The target was a bacterial polymerase beta nucleotidyltransferase domain-containing protein. Its binding site lay mainly along helices near the C-terminal end of the sequence shown, where hydrophobic side chains mingled with charged ones.

Target sequence: MCGKSSTLQRRKILGLTKTMLKYNKQKLNQIFKKHDVVFAYLFGSQVSGKTNSESDVDIAVYLDENCADFFKTRLTLIEKLQALFRKDVEVIILNEQKSIFFKFVIIKEGQVLFEQNHSKRVGFELETMRDYYDYQPFLRAYNYAYLERGLSKI

Starting minibinder, 64 residues in two helices: MTERQEEYLEKLRELKREYDRKFDAVADDYEKNGGPVQVAIARFGKLADEFNREFEELFERLKQ

Co-folded model of the target and the binder:
Amino acid sequence: MCGKSSTLQRRKILGLTKTMLKYNKQKLNQIFKKHDVVFAYLFGSQVSGKTNSESDVDIAVYLDENCADFFKTRLTLIEKLQALFRKDVEVIILNEQKSIFFKFVIIKEGQVLFEQNHSKRVGFELETMRDYYDYQPFLRAYNYAYLERGLSKI
Amino acid sequence: MTERQEEYLEKLRELKREYDRKFDAVADDYEKNGGPVQVAIARFGKLADEFNREFEELFERLKQ
């Protein structure tokens, strides 16, 4: 009995928890490469393991900065990916996403679906972590300013 | 500013420099060696918690 628990824990540590979503990976890669995608995540219900087969497929993409039209590209990706997965697909453009919390949830809980530029993805993840924990802005804006104001009154 | 206040401010600056180096080390390791992003996330979180605790201790001593 104890060995079964250790095996599951090891699978999670090695990132072996996989979505049950089935798709042609080669065709997915062709779609992403053709449409200016630098990296992409699968997130939401398809990663959480929910049993509802009617759940939307949620995909977050980071587009090349040379992409001429993010809005048109998003719509094209939705169309192509809905055909590929045979499910309703939502596509979020990470380049425009302002919510630090939403980006943090995606990098923490999502699954990397595609990457063409590893350094860009890792850079995005590190920036998101720094923003989420807010340790450097907190130190400069709150701790030092608060401490200096208190000291000046003593 | 008193000499006591200047001493505690310098201790706080030293604490910040120490933790900036630790955060940079976690980022550099993730960039170079990869691994599960959840591990990097946990290391960032642990450092943030540790810094906040040490900062609060220094600040309380300064207020005395």

All structures and binding effects here were computed rather than measured, and may be mistaken. Each round's swaps were made in the binder, starting from the best design so far.

## Round 1: R13I, Y30V

In binder helix 1, R13 had no lasting contact, while Y30 lay against target V122, L126 and M129 and hydrogen-bonded to E125. Together, R13I and Y30V were expected to lower affinity, and were dropped.

I13 found no partner, and V30 reached only target L126. Losing tyrosine's broad ring and hydrogen bond was the likely cost.

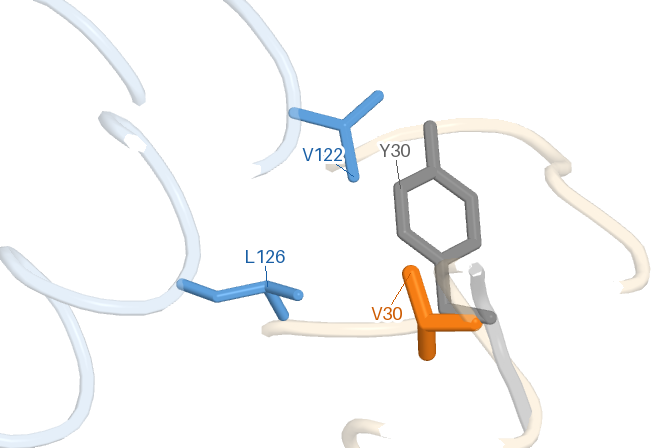
Y30V near target V122 and L126, with the old binder overlaid on the new pose (old side chain gray, new orange, target blue). Only one of the repeated predictions is pictured each time, with dashes for its possible hydrogen bonds; the discussion ignores those that don't recur across predictions.

## Round 2: F23K, I41M, F44M

F23, in helix 1, lacked a steady partner. In helix 2, I41 touched target F104, I107, K108 and M129, and F44 touched L126, M129 and Y133. With F23K, I41M and F44M in the binder, predicted affinity rose, and all were kept.

K23 formed a salt bridge with target D134, M41 preserved isoleucine's contacts, and M44 met M129, R130 and Y133. Binder Y19 also hydrogen-bonded to D134. Satisfying that carboxylate plausibly helped, though no swap was tested alone.

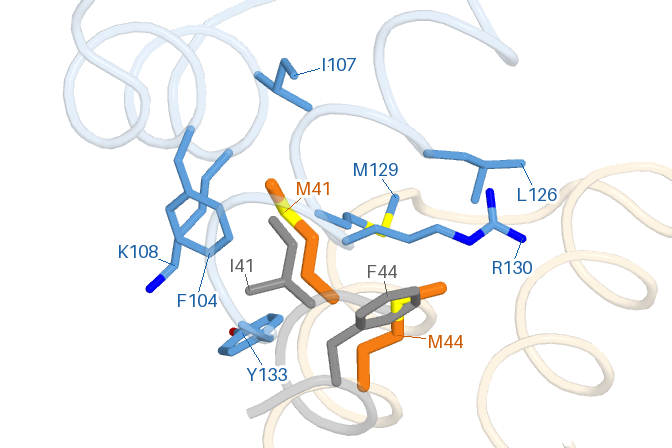
I41M and F44M among target F104, I107, M129 and Y133.

## Round 3: Y8W, A40K, F55Q

Y8, in helix 1, made no regular contact. In helix 2, A40 rested on target M129, and F55 on R140, A141 and Y144. The predicted effect of Y8W, A40K and F55Q was much weaker binding, and they were discarded.

No reliable pose emerged. Crowding a charge against methionine, or removing an aromatic contact, might have been responsible.

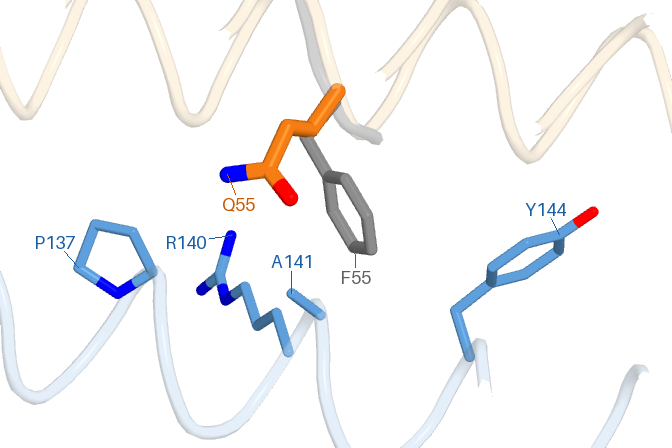
F55Q overlaid on the earlier pose, near target R140, A141 and Y144.

## Round 4: A27Y, Y30T

A27 sat against target L126, a helical turn from binder Y30 and its hydrogen bond to target E125. For A27Y with Y30T, the computed binding verdict was strongly unfavorable, and neither was kept.

The binder could not be placed with confidence. Shortening residue 30 may have hurt again, or tyrosine may have been too bulky at 27.

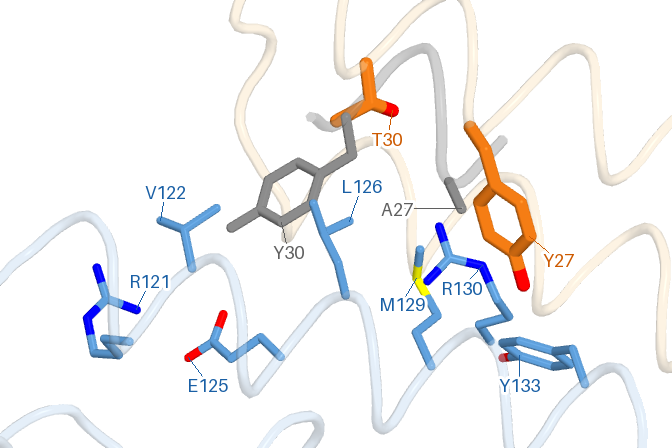
A27Y and Y30T near target V122, E125, L126 and M129.

## Round 5: D24E, A27L

In helix 1, D24 paired with target R130, and A27 touched only L126. Calculations indicated that D24E and A27L favored complex formation, giving a new best design so far.

E24 retained the salt bridge, while L27 spanned target L126, M129 and R130. Leucine probably filled space that alanine left open, although glutamate's extra reach could also have contributed.

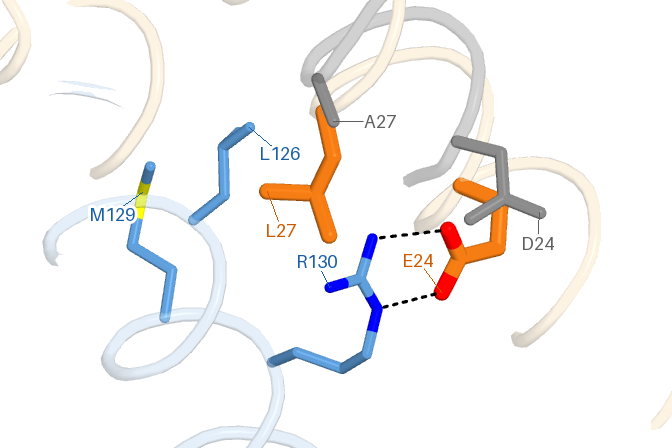
D24E and A27L beside target L126, M129 and R130.

## Round 6: E24D, M44Y

E24 bridged to target R130, and M44 now leaned only on Y133. E24D and M44Y were expected to reduce affinity, so both were set aside.

Y44 contacted target M129, R130 and Y133 and hydrogen-bonded to D134, but the binder shifted and D24 lost R130. That loss perhaps outweighed the gains. Aspartate had made this bridge earlier, so its reach apparently depended on its surroundings.

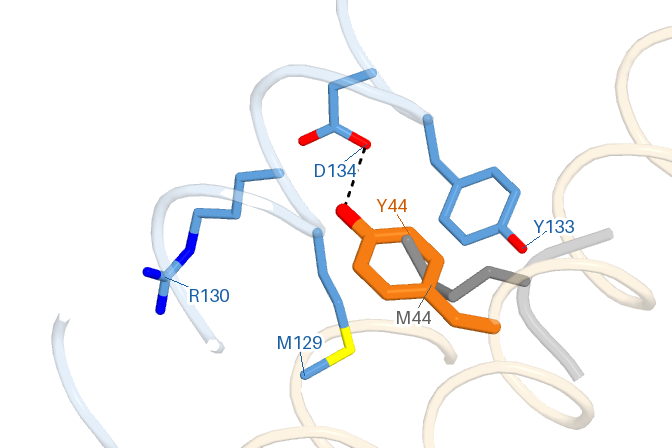
M44Y beside target M129, R130, Y133 and D134.

## Round 7: R13I, N52K

R13 still had no stable partner, and N52, in helix 2, touched target F138. When the binder carried R13I and N52K, its modelled affinity rose, and both were carried forward.

I13 settled against target Y142 and Y146, while K52 stayed on F138. The pose moved, letting binder E6 and E10 form salt bridges with target R149, and binder L9 pack against it. A hydrophobic residue suited those tyrosine rings, but I13 had made no contact in round 1, so any benefit probably relied on other swaps.

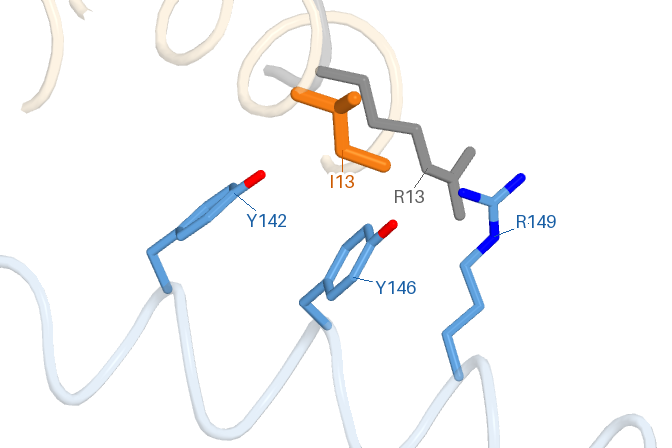
R13I near target Y142, Y146 and R149.

## Round 8: E6R, A48Q

E6 paired with target R149, and A48, in helix 2, touched Y133. The predicted effect of E6R and A48Q was binding neither clearly stronger nor weaker, and they were not adopted.

Q48 remained on target Y133. As the pose shifted, both R149 bridges vanished, but binder K16 and Y19 gained target Y135, possibly compensating.

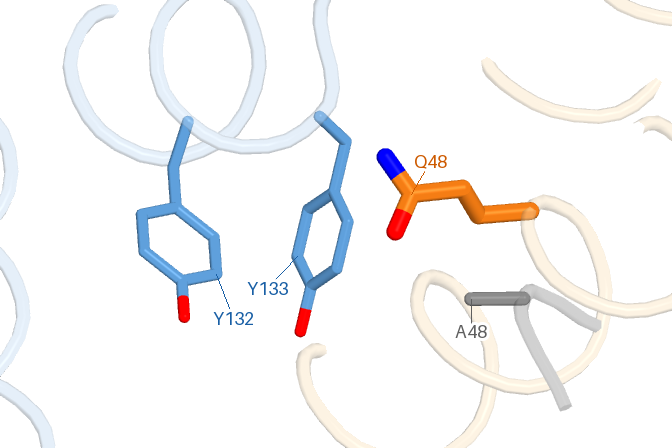
A48Q beside target Y132 and Y133.

## Round 9: E31K, E56S

E31, late in helix 1, lay on target V122 and L126, while binder E56, in helix 2, had no consistent contact. For E31K with E56S, the computed verdict was roughly neutral, leaving the best design so far unchanged.

K31 touched only target L126. The tolerated reversal suggested that charge mattered little here.

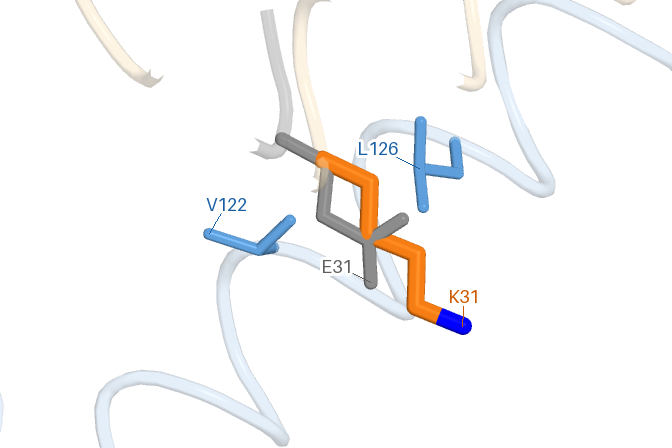
E31K near target V122 and L126.

## Round 10: E24D, K52Y

E24 held target R130, and K52 rested against F138. Calculations indicated that E24D and K52Y disfavored complex formation, and they were dropped.

D24 again lacked a partner, and Y52 moved to target R140. The repositioned binder also let go of R149, so lost salt bridges offered a likely explanation.

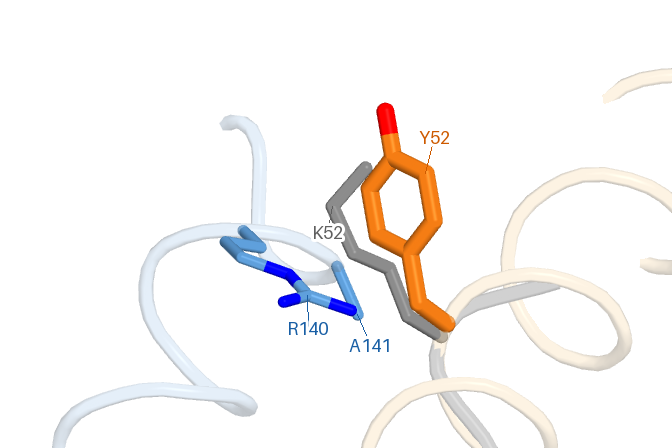
K52Y near target R140 and A141, with the old binder overlaid on the new pose.

## Round 11: E10R, K16Y, Y30F

Along helix 1, E10 paired with target R149, K16 touched L139 and Y142, and Y30 touched V122 and M129 while hydrogen-bonding to E125. E10R, K16Y and Y30F were expected to lower affinity sharply, and none was retained.

In the shifted pose, R10 and Y16 had no lasting contacts. F30 still packed but lacked the hydroxyl for target E125. That loss, repulsion from R149, or lost packing around Y142 could each have contributed.

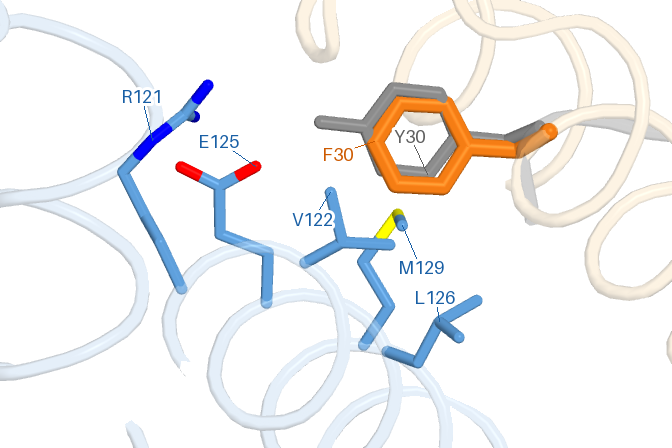
Y30F among target V122, E125, L126 and M129.

## Round 12: E24Y, Y30D, F55W

Binder E24, Y30 and F55 engaged target R130, E125 and Y142, respectively. With E24Y, Y30D and F55W, predicted affinity fell steeply, and the swaps were rejected.

No trustworthy pose was available to explain this. Plausibly, removing a salt bridge and placing aspartate near the target's acidic E125 both hurt.

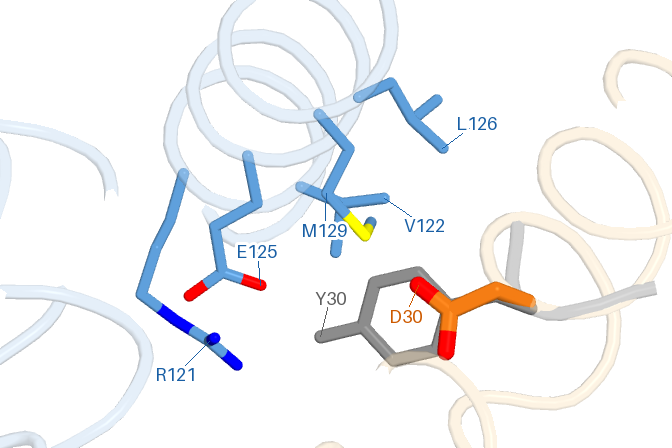
Y30D overlaid on the earlier pose, near target V122, E125 and M129.

## Round 13: E31D, F51M

E31 contacted target V122 and L126, and F51, in helix 2, covered F138 and L139. The modelled effect of E31D and F51M was little change in binding, and neither was kept.

D31 retained target L126 and M51 retained F138. The R149 bridges disappeared, but binder Y19 gained packing on target F138 and L139, perhaps offsetting the losses.

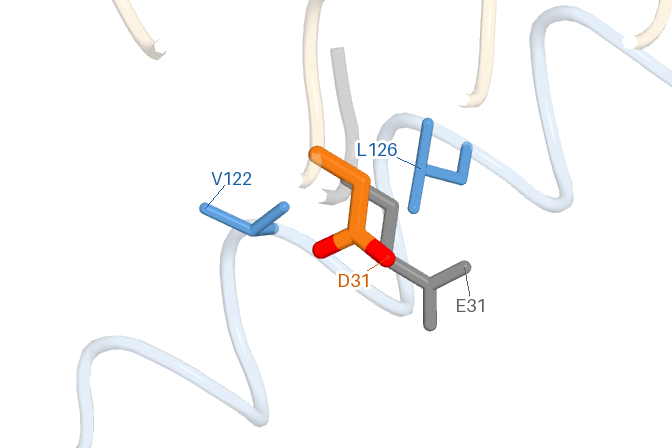
E31D beside target V122 and L126.

## Round 14: L9M, E31W

Toward opposite ends of helix 1, L9 touched target A145 and R149, and E31 touched V122 and L126. For L9M with E31W, the predicted verdict was about neutral, and the best design so far stood.

M9 met target Y146 and R149, and W31 added S119, while binder I13 lost target Y142. Extra bulk at these edges seemed to buy little.

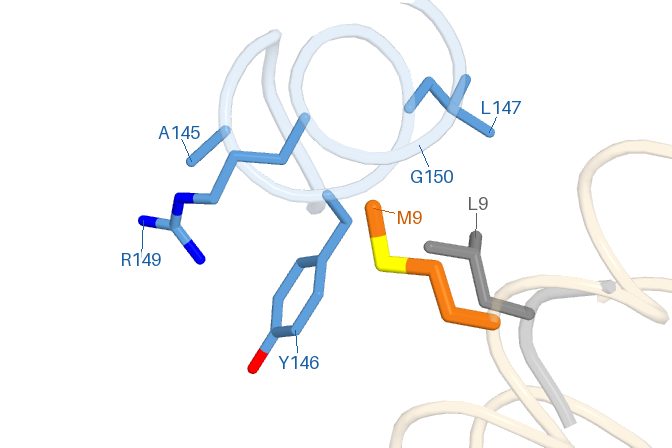
L9M near target A145, Y146 and R149.

## Round 15: K23E, Q38D

K23 paired with target D134, and Q38, early in helix 2, hydrogen-bonded to the backbone of target K108. Calculations indicated that K23E and Q38D strongly disfavored complex formation, and both were discarded.

The binder's placement was uncertain. Glutamate would probably repel D134, and aspartate could not donate a hydrogen bond as glutamine could.

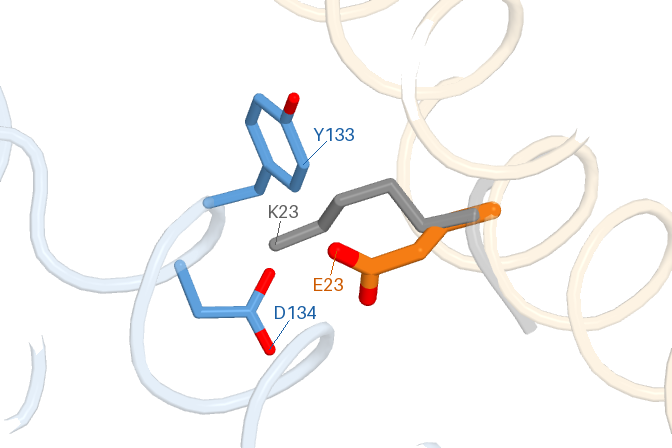
K23E near target Y133 and D134.

## Round 16: Y19M, E24N

Midway along helix 1, Y19 only grazed target Y133, while E24 bridged to R130. Y19M and E24N were expected to lower affinity, and were left out.

M19 found target Y135, but uncharged N24 had no steady partner, and the shifted binder lost target R149. Missing charge pairs were again a plausible cause.

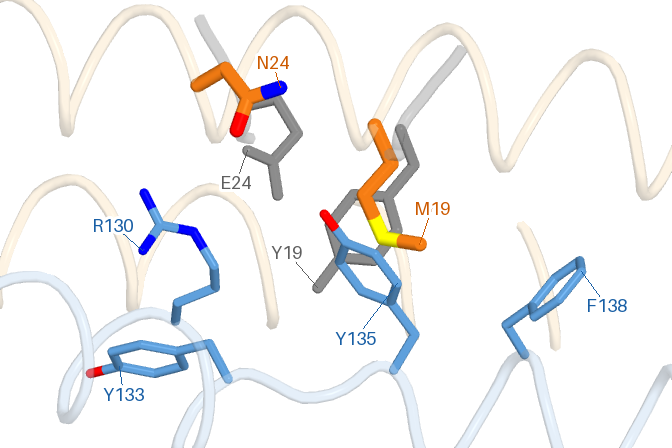
Y19M and E24N near target R130, Y133, Y135 and F138.

## What the predictions favored

The overall best design came from round 7 and carried R13I, F23K, D24E, A27L, I41M, F44M and N52K. It was predicted to bind far better than the start, with a confidently modelled interface.

Final sequence: MTERQEEYLEKLIELKREYDRKKEAVLDDYEKNGGPVQVAMARMGKLADEFKREFEELFERLKQ

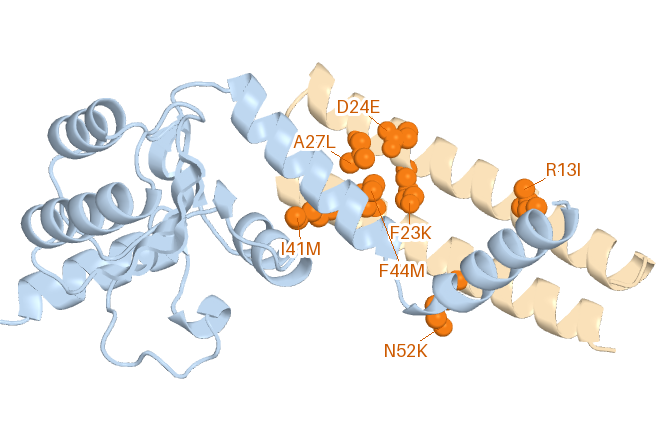
The final complex, with the target pale blue, the binder pale orange and side chains changed from the start as orange spheres.

The predictions favored a long hydrophobic face. Binder L27, Y30, V37 and M41 surrounded target M129, with M41 also reaching F104 and I107. Binder M44 and A48 covered target Y133, F51 covered F138 and L139, and I13 and F55 met Y142, as did binder K16.

Around that face they favored complementary polar groups: lysine at 23 for target D134, glutamate at 24 for R130, tyrosine's hydroxyl at 30 for E125, and glutamine at 38 for the K108 backbone. Glutamates at 6 and 10 suited target R149, although those bridges were sometimes lost without clear penalty. Position 31 tolerated varied side chains.

The changes to avoid, each tested only alongside others, were replacing binder Y30, shortening or neutralizing E24, making 23 or 38 acidic, and putting lysine at 40 beside the target's hydrophobic M129.